A glutamate projects from a loop on the target, a helix-turn-helix domain-containing protein from Flavobacterium, beside helices that offer both charged and hydrophobic side chains. The binder facing it is an antibody Fv. Every structure here is computed, and every effect on binding comes from calculation rather than experiment.

Target sequence: MIRLIIYDYKNFTEKHSVKLIYTVDKEYLSKFGKHLKKMREGKNMSQEELANLAEVSLPQITRIERGIINPTICTIKSLSIGLGVEMSYMFSFDNE

Starting design: VH: QVQLQQSRAELARPGASVKMSCKASGYTFTDHFIQWVKQRPGQALEWIGYILPRNGKTKNNQKFKDKATLTADKSSSTAYMQLSSLTSDDSAVYYCARNANGFDYWGQGTTLTVSS VL: DIVLTQSPAILSVTPGDSVSLSCRASQSISKNLHWYQQRSHESPRLLITYASTLASGIPSRFSGNGSGTDFTLNINSVETEDFGMYFCQQWSGSTVTFGGGTKLEIK

Predicted starting complex, target first:
């Protein structure tokens, strides 16, 4: 998984003569996605309801919950507003 | 300091409407739901509905669907609740609260008395 | 709507006693349960968020536990300032409900 992402960035940086180290933590993205789903389902809120409240697209929410994409901090902030929770609670899965 | 300042007590006749306010300060008004709660004397808390000031989206308890109208003015950081077709059952204290991790800040309450 | 049932309705105690207040949800709400205190003629005050996290400025004699449907608020060594009403609260499907309350009164 990490090697595929590194490969993609290496192809980009070889074209531009720039060396970059990419870090993608698939396990962390999965934990965040499960936590987002848990928070949303804990309020009996559909993905569509969260999308409307947060003003984040439905496909983006689906991909975040599956751990497929790395959401920006601003996207996470929008989700926290739509869920009615503080940003610190968006990461409460780390307090285990 | 987060504060929610509610408008003064209201006295109204049956059949009238009243609009009460909840002015927020000390935080980014558009980042949090404002929740509205009714409490009759000696009774439990009853949820009326919420508004998300960011986009004006609301949801009411079905019991209050035709009773309460929730609005917000982002420029003044003020949420409003209008109660229509008043009856004596509407006599209560009405609270606004900020929603974060729970209802962490509450207004002081607005007392509404409906009498003929 | 999710119904929250609080028990007992009235709890009479002497300062220094330790007590537990119950809140039961009609269906699972995970840890999305909050506790409030309301003293006479005052606005409610948040005590516990997400079943077990103590709110800012709340004394450590308060604690909460539970998940799913059964939740408990604990007050270790009740002080005279603790008498009043206690409410649990949740939301589900964008709706919010409160429990009926428990009155903590001096024996």
């Amino acid at each position: 998984m990490i090697r595929l992402i590194i490969y993609d960035y290496k192809n980009f940086t070889e074209k531009h003569s720039v060396k970059l180290i990419y870090t993608v933590d698939k396990e962390y993205l999965s934990k965040f996605g499960k936590h987002l789903k848990k928070m949303r389902e804990g309020k009996n809120m559909s993905q569509e309801e969260l999308a409307n409240l947060a003003e984040v697209s439905l496909p983006q929410i689906t991909r975040i919950e599956r751990g497929i994409i790395n959401p920006t901090i601003c996207t996470i902030k929008s989700l926290s507003i739509g869920l009615g929770v503080e940003m610190s609670y968006m990461f409460s899965f780390d307090n285990e | 300091q987060v504060q929610l300042q509610q408008s003064r007590a209201e006295l109204a006749r049956p059949g009238a409407s009243v609009k009460m306010s909840c002015k927020a300060s000390g935080y980014t008004f558009t980042d949090h739901f404002i929740q509205w709660v009714k409490q009759r004397p000696g009774q439990a808390l009853e949820w009326i509905g919420y508004i998300l000031p960011r986009n004006g989206k609301t949801k009411n308890n079905q019991k209050f669907k035709d009773k309460a109208t929730l609005t917000a003015d982002k420029s003044s950081s003020t949420a409003y609740m209008q109660l229509s077709s008043l009856t004596s059952d509407d006599s209560a204290v009405y609270y606004c609260a900020r929603n974060a991790n729970g209802f962490d800040y509450w207004g002081q309450g607005t007392t509404l008395t409906v009498s003929s | 709507d999710i119904v929250l049932t609080q028990s007992p309705a009235i709890l009479s105690v002497t300062p220094g006693d330790s007590v537990s207040l119950s809140c039961r949800a009609s269906q699972s709400i995970s840890k999305n349960l909050h506790w409030y205190q309301q003293r006479s003629h005052e606005s409610p005050r948040l005590l516990i968020t997400y079943a077990s996290t103590l709110a800012s400025g709340i004394p450590s004699r308060f604690s909460g536990n539970g998940s799913g449907t059964d939740f408990t608020l604990n007050i270790n060594s009740v002080e005279t300032e603790d008498f009043g009403m206690y409410f649990c609260q949740q939301w589900s499907g964008s709706t919010v409900t409160f429990g009926g309350g428990t009155k903590l009164e001096i024996k």

Numbering is sequential along each chain. Antibody residues carry VH or VL; all others, including that glutamate, E86, belong to the target. Each variant is compared with the parent, the best design so far.

## VL position 94

VL S94, in CDR-L3, has no steady contact with the target. What does VL S94T do with its extra methyl group?

The prediction hardly moves, and the parent stays. The threonine only grazes K43 and E49, probably too lightly to matter.

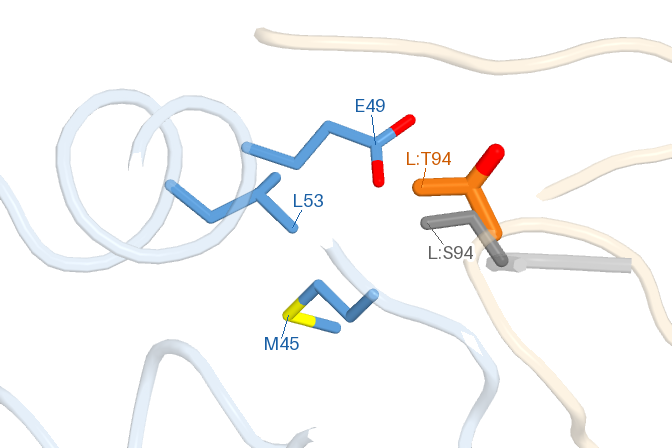
VL S94T near target M45, E49 and L53, with the old side chain gray, the new one orange and target residues blue. In every panel, a dashed line is a polar contact in that particular model; the text goes by what most predictions agree on, which may be fewer bonds.

## VH position 101

VH N101, in CDR-H3, lies against E86 and hydrogen-bonds to its backbone. How does VH N101A fare?

It comes out level in the prediction and is not kept. Alanine scarcely reaches E86, and the salt bridge from VH R98 to E86 also disappears. Apparently these contacts contribute little here.

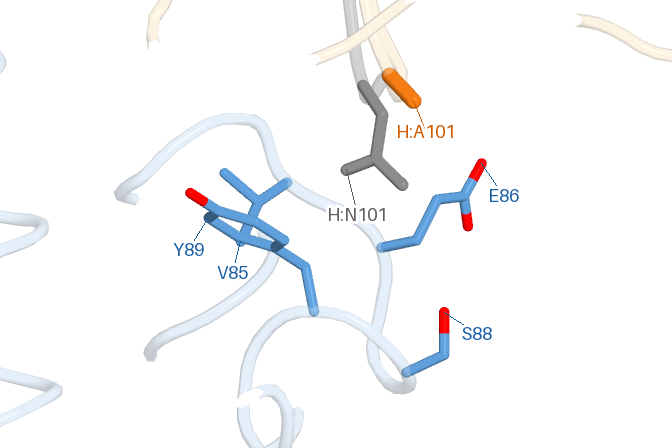
VH N101A beside target V85, E86 and Y89.

## VL positions 32 and 91

VL N32 hydrogen-bonds to the backbone of G42, while VL W91 rests on K43. What follows from VL N32E+W91L?

This variant is expected to be a stronger binder and becomes the parent. The glutamate settles against G42 and K43, forming a salt bridge with the lysine, which the leucine merely brushes. Charge pairing plausibly outweighs the lost aromatic contact, though neither replacement is tested alone.

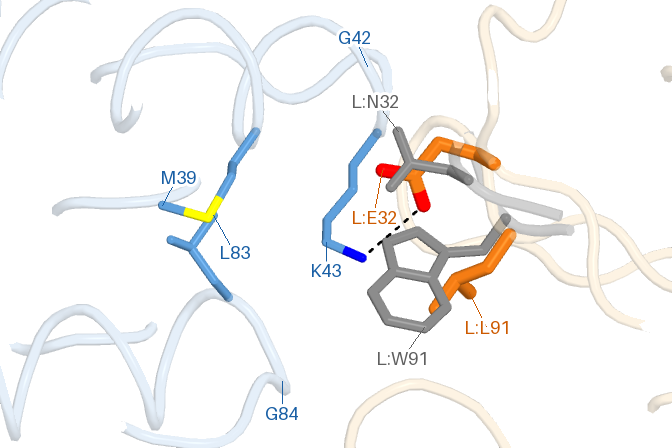
VL N32E+W91L around target G42 and K43.

## VH 101 and VL 92

VH N101 holds the E86 backbone, and VL S92 now skims G42, K43 and N44. Where does VH N101H + VL S92A lead?

The modelled interaction stays about the same, so the parent stands. Histidine keeps the backbone bond and also meets V85 and Y89, while alanine leans on K43. Losses elsewhere, including the VH R98 salt bridge, may offset those gains.

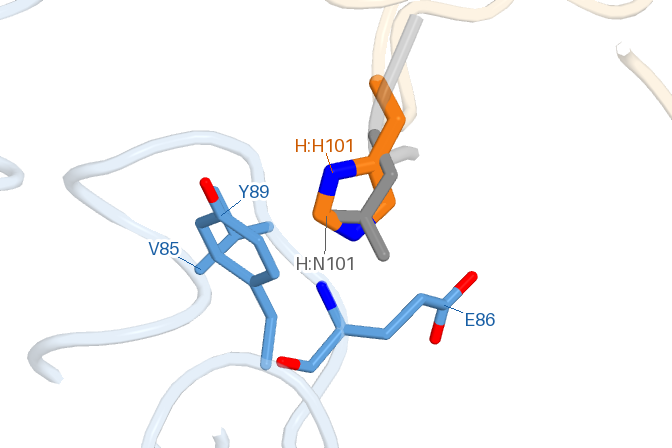
VH N101H with target V85, E86 and Y89.

## VH 99 and VL 32

VH N99 makes only glancing contact with G84, and VL E32 pairs with K43. What happens with VH N99R + VL E32D?

The pair comes out behind in the prediction and is dropped. Arginine bonds to the G84 backbone but brings positive charge near K43. The shorter aspartate keeps the salt bridge without nestling against G42 and K43. Repulsion, looser packing or both could be responsible.

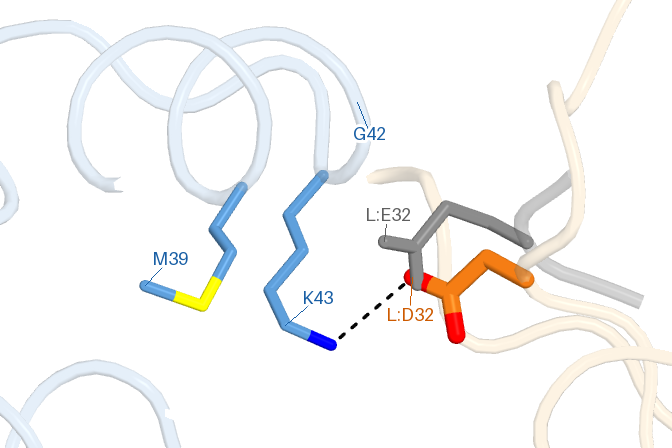
VL E32D near target M39, G42 and K43.

## VH 98 and VL 50

VH R98 forms a salt bridge with E86, and VL Y50, in CDR-L2, lies against Y89. How does the interface take VH R98Y + VL Y50V?

The modelled interaction gets weaker, and the parent remains. Both new side chains barely reach those partners, and VH N101 loses its hold on E86. Since the salt bridge has vanished before without penalty, the lost aromatic contact is a reasonable, unproven suspect.

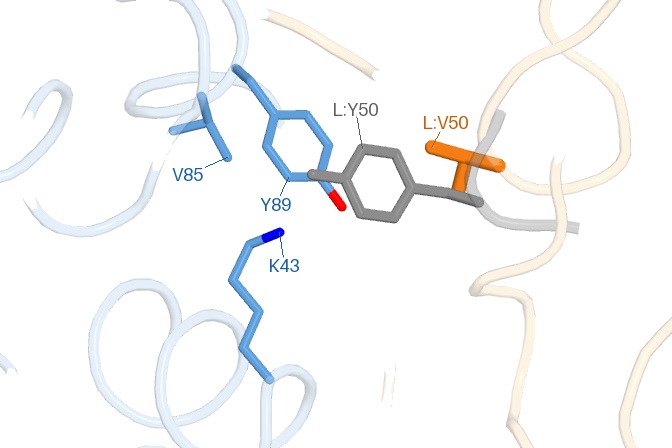
VL Y50V with target K43, V85 and Y89.

## VH 100 and VL 30

VH A100 touches E86, whereas VL S30 has no lasting partner. What do the charges of VH A100D + VL S30R bring?

A weaker binder is expected, so neither is retained. Arginine finds a salt bridge with E41. Aspartate bonds to the E86 backbone but sits close to its negative side chain, and the VH R98 bridge is lost. Like-charge repulsion may outweigh the new pairing.

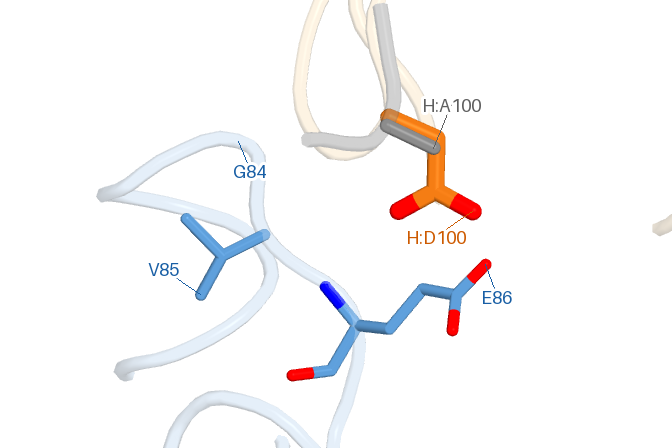
VH A100D beside target G84, V85 and E86.

## VH position 100

VH A100 offers E86 just a methyl group. What difference does the hydroxyl of VH A100S make?

Hardly any, in the prediction, and alanine stays. Serine hydrogen-bonds to E86 and remains packed against it. An exposed hydrogen bond may do little more than repay the loss of bonds to water.

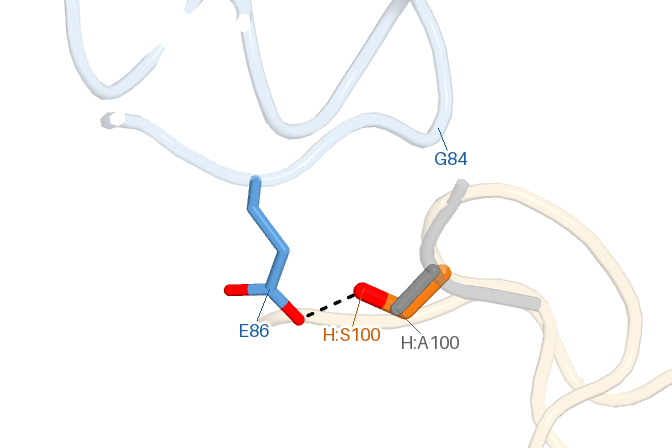
VH A100S near target G84 and E86.

## VH 99 and VL 93

VH N99 grazes G84, and VL G93 meets K43 through a hydrogen bond between backbones. How about VH N99L + VL G93H?

This variant comes out ahead in the prediction and takes over as parent, despite losing the VH R98 bridge. Leucine packs against G84. Histidine preserves the backbone bond, reaches M45, E49 and L53, and hydrogen-bonds to E49. Fuller surface coverage probably helps, although the replacements cannot be credited separately.

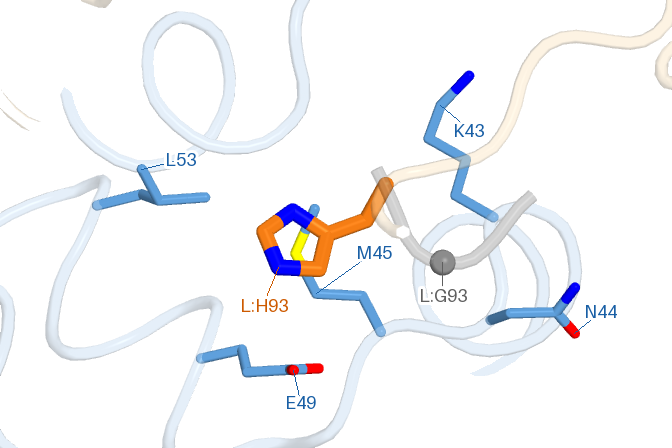
VL G93H among target K43, N44, M45, E49 and L53.

## An amide at VH 100

VH A100 still rests on E86. What does VH A100N do in this parent?

The modelled interaction gets stronger, and asparagine is carried forward. It packs against E86 and hydrogen-bonds to it without adding negative charge, while VH N55 regains a bond to E55. Serine also bonded to E86, so that bond alone is an incomplete explanation. The amide's reach or the changed parent may matter.

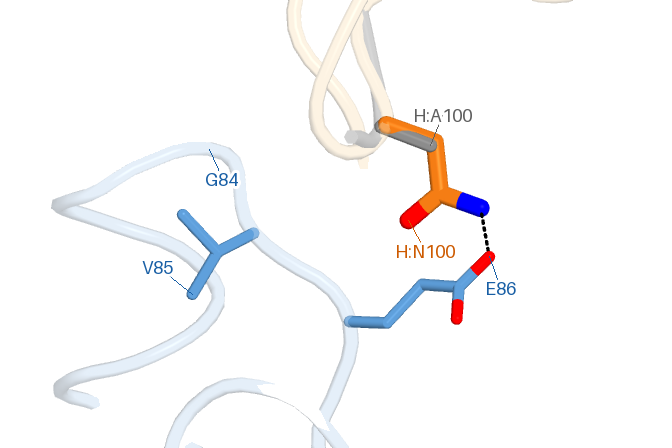
VH A100N with target G84, V85 and E86.

## VH 102 and VL 30

Neither VH G102 nor VL S30 touches the target consistently. What comes of VH G102A + VL S30G?

Predicted binding is essentially unchanged, as is the parent. Both positions stay out of contact, which probably explains it, though VH N55 loses its bond to E55.

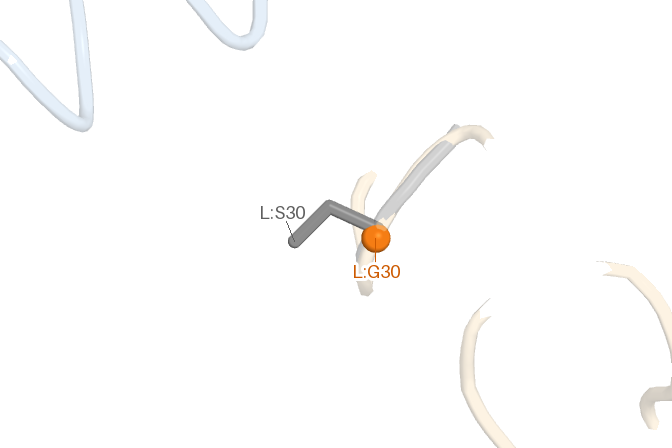
VL S30G, with no target residue close enough to draw.

## VH 56 and VL 92

VH G56, in CDR-H2, has no regular contact, and VL S92 brushes K43 and N44. How does VH G56D + VL S92A compare?

It roughly ties in the prediction and is set aside. Aspartate finds no partner, alanine only skims the target, and VL H93 slips off M45. Both replaced positions seem peripheral.

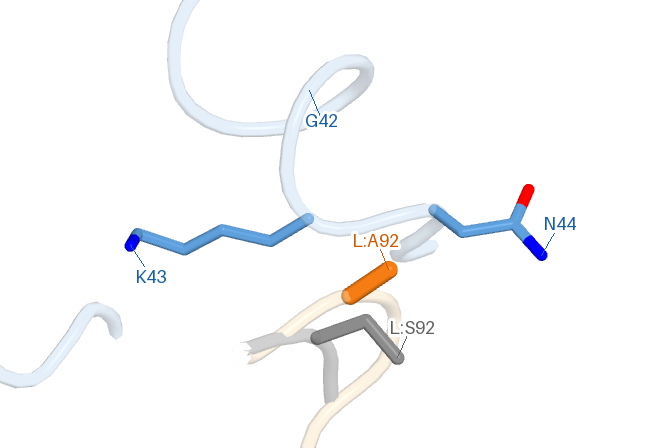
VL S92A near target G42, K43 and N44.

## VH position 33

VH F33, in CDR-H1, covers L53, G82 and G84. What happens when VH F33L exchanges one hydrophobic side chain for another?

The variant is expected to be a weaker binder, and phenylalanine stays. Leucine makes no steady contact, and VH R54 loses its interactions with E55, S78 and I81. Glycines leave backbone exposed, and a broad, flat ring likely spans that surface better.

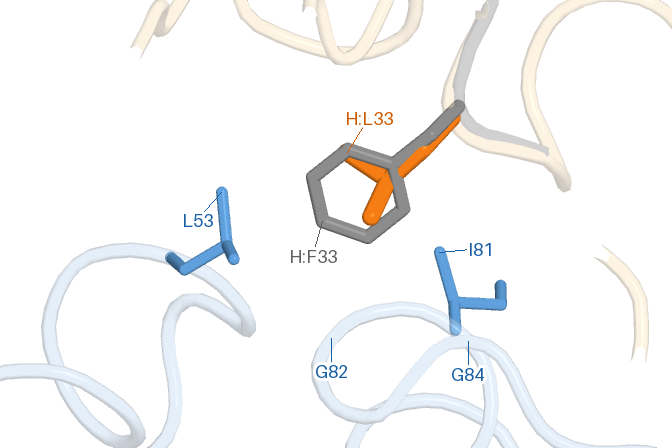
VH F33L facing target L53, I81, G82 and G84.

## VH positions 52 and 55

VH L52 lies on L53 and I81, while VH N55 hydrogen-bonds to E55 and the L53 backbone. What is the effect of VH L52I+N55F?

It falls far behind in the prediction and is discarded. Isoleucine keeps L53 but loses I81. Phenylalanine rests on A54 and E55 but cannot supply the amide's hydrogen bonds, and the E55 salt bridge shifts from VH R54 to VH K57. Together the replacements seem to upset a closely fitted CDR-H2.

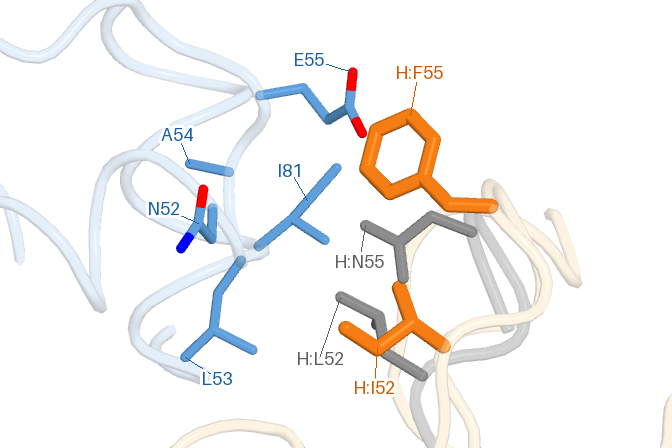
VH L52I+N55F with target L53, A54, E55 and I81.

## VL position 31

VL K31, in CDR-L1, has no steady partner on the target. Does its charge matter, as tested by VL K31T?

The modelled interaction holds steady, and the parent is retained. Threonine makes no lasting contact either, so this position probably lies outside the interface.

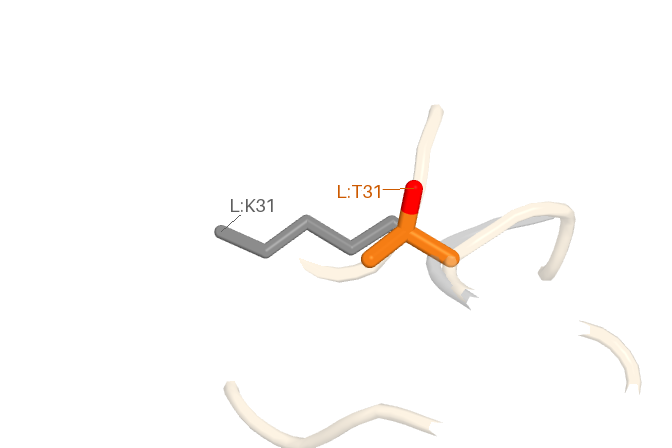
VL K31T, with no target residue near enough to show.

## VH 33 and VL 93

VH F33 spans L53, G82 and G84, and VL H93 bonds to the K43 backbone while touching M45 and E49. What does VH F33H + VL H93N yield?

Predicted binding weakens, and the parent stays. The new histidine packs only against G82, while asparagine just brushes K43 and N44, without the backbone bond. Reduced coverage at either position could account for it.

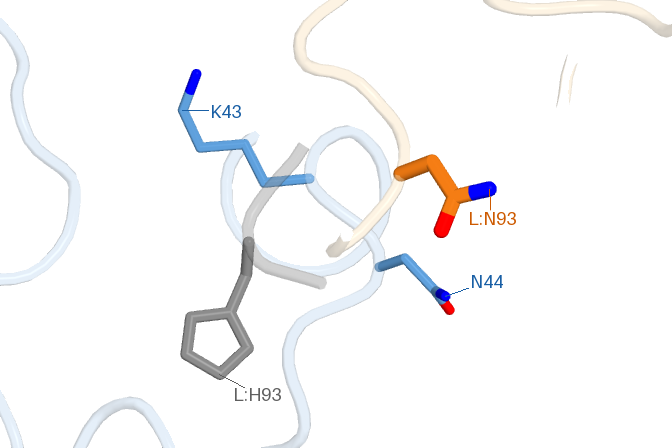
VL H93N near target K43 and N44, with the old binder laid onto the new pose.

## What the target wants

The best design carries VH N99L+A100N and VL N32E+W91L+G93H. It is expected to be a far stronger binder than the start, and its interface is modelled with confidence.

Final design: VH: QVQLQQSRAELARPGASVKMSCKASGYTFTDHFIQWVKQRPGQALEWIGYILPRNGKTKNNQKFKDKATLTADKSSSTAYMQLSSLTSDDSAVYYCARLNNGFDYWGQGTTLTVSS VL: DIVLTQSPAILSVTPGDSVSLSCRASQSISKELHWYQQRSHESPRLLITYASTLASGIPSRFSGNGSGTDFTLNINSVETEDFGMYFCQQLSHSTVTFGGGTKLEIK

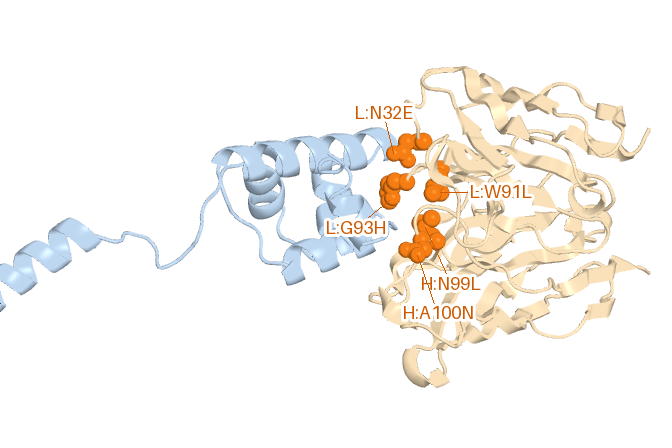
The whole final complex, target pale blue and binder pale orange, with side chains that differ from the start as orange spheres.

The predictions favor a broad hydrophobic ring at VH 33 over L53, G82 and G84. They favor keeping VH L52 against L53 and I81, with VH R54 and VH N55 supplying polar contacts around E55. Along the loop from G84 to E86, they prefer leucine at VH 99 and a neutral amide at VH 100, while VH 101 is more tolerant.

Around K43, the favored arrangement is glutamate at VL 32, histidine at VL 93 reaching M45 and E49, and tyrosine at VL 50 against Y89. These preferences, like that at VH 99, rest on paired replacements.

The predictions discourage shrinking the contacting aromatics at VH 33 and VL 50, disrupting CDR-H2, and placing positive charge beside K43 or negative charge beside E86.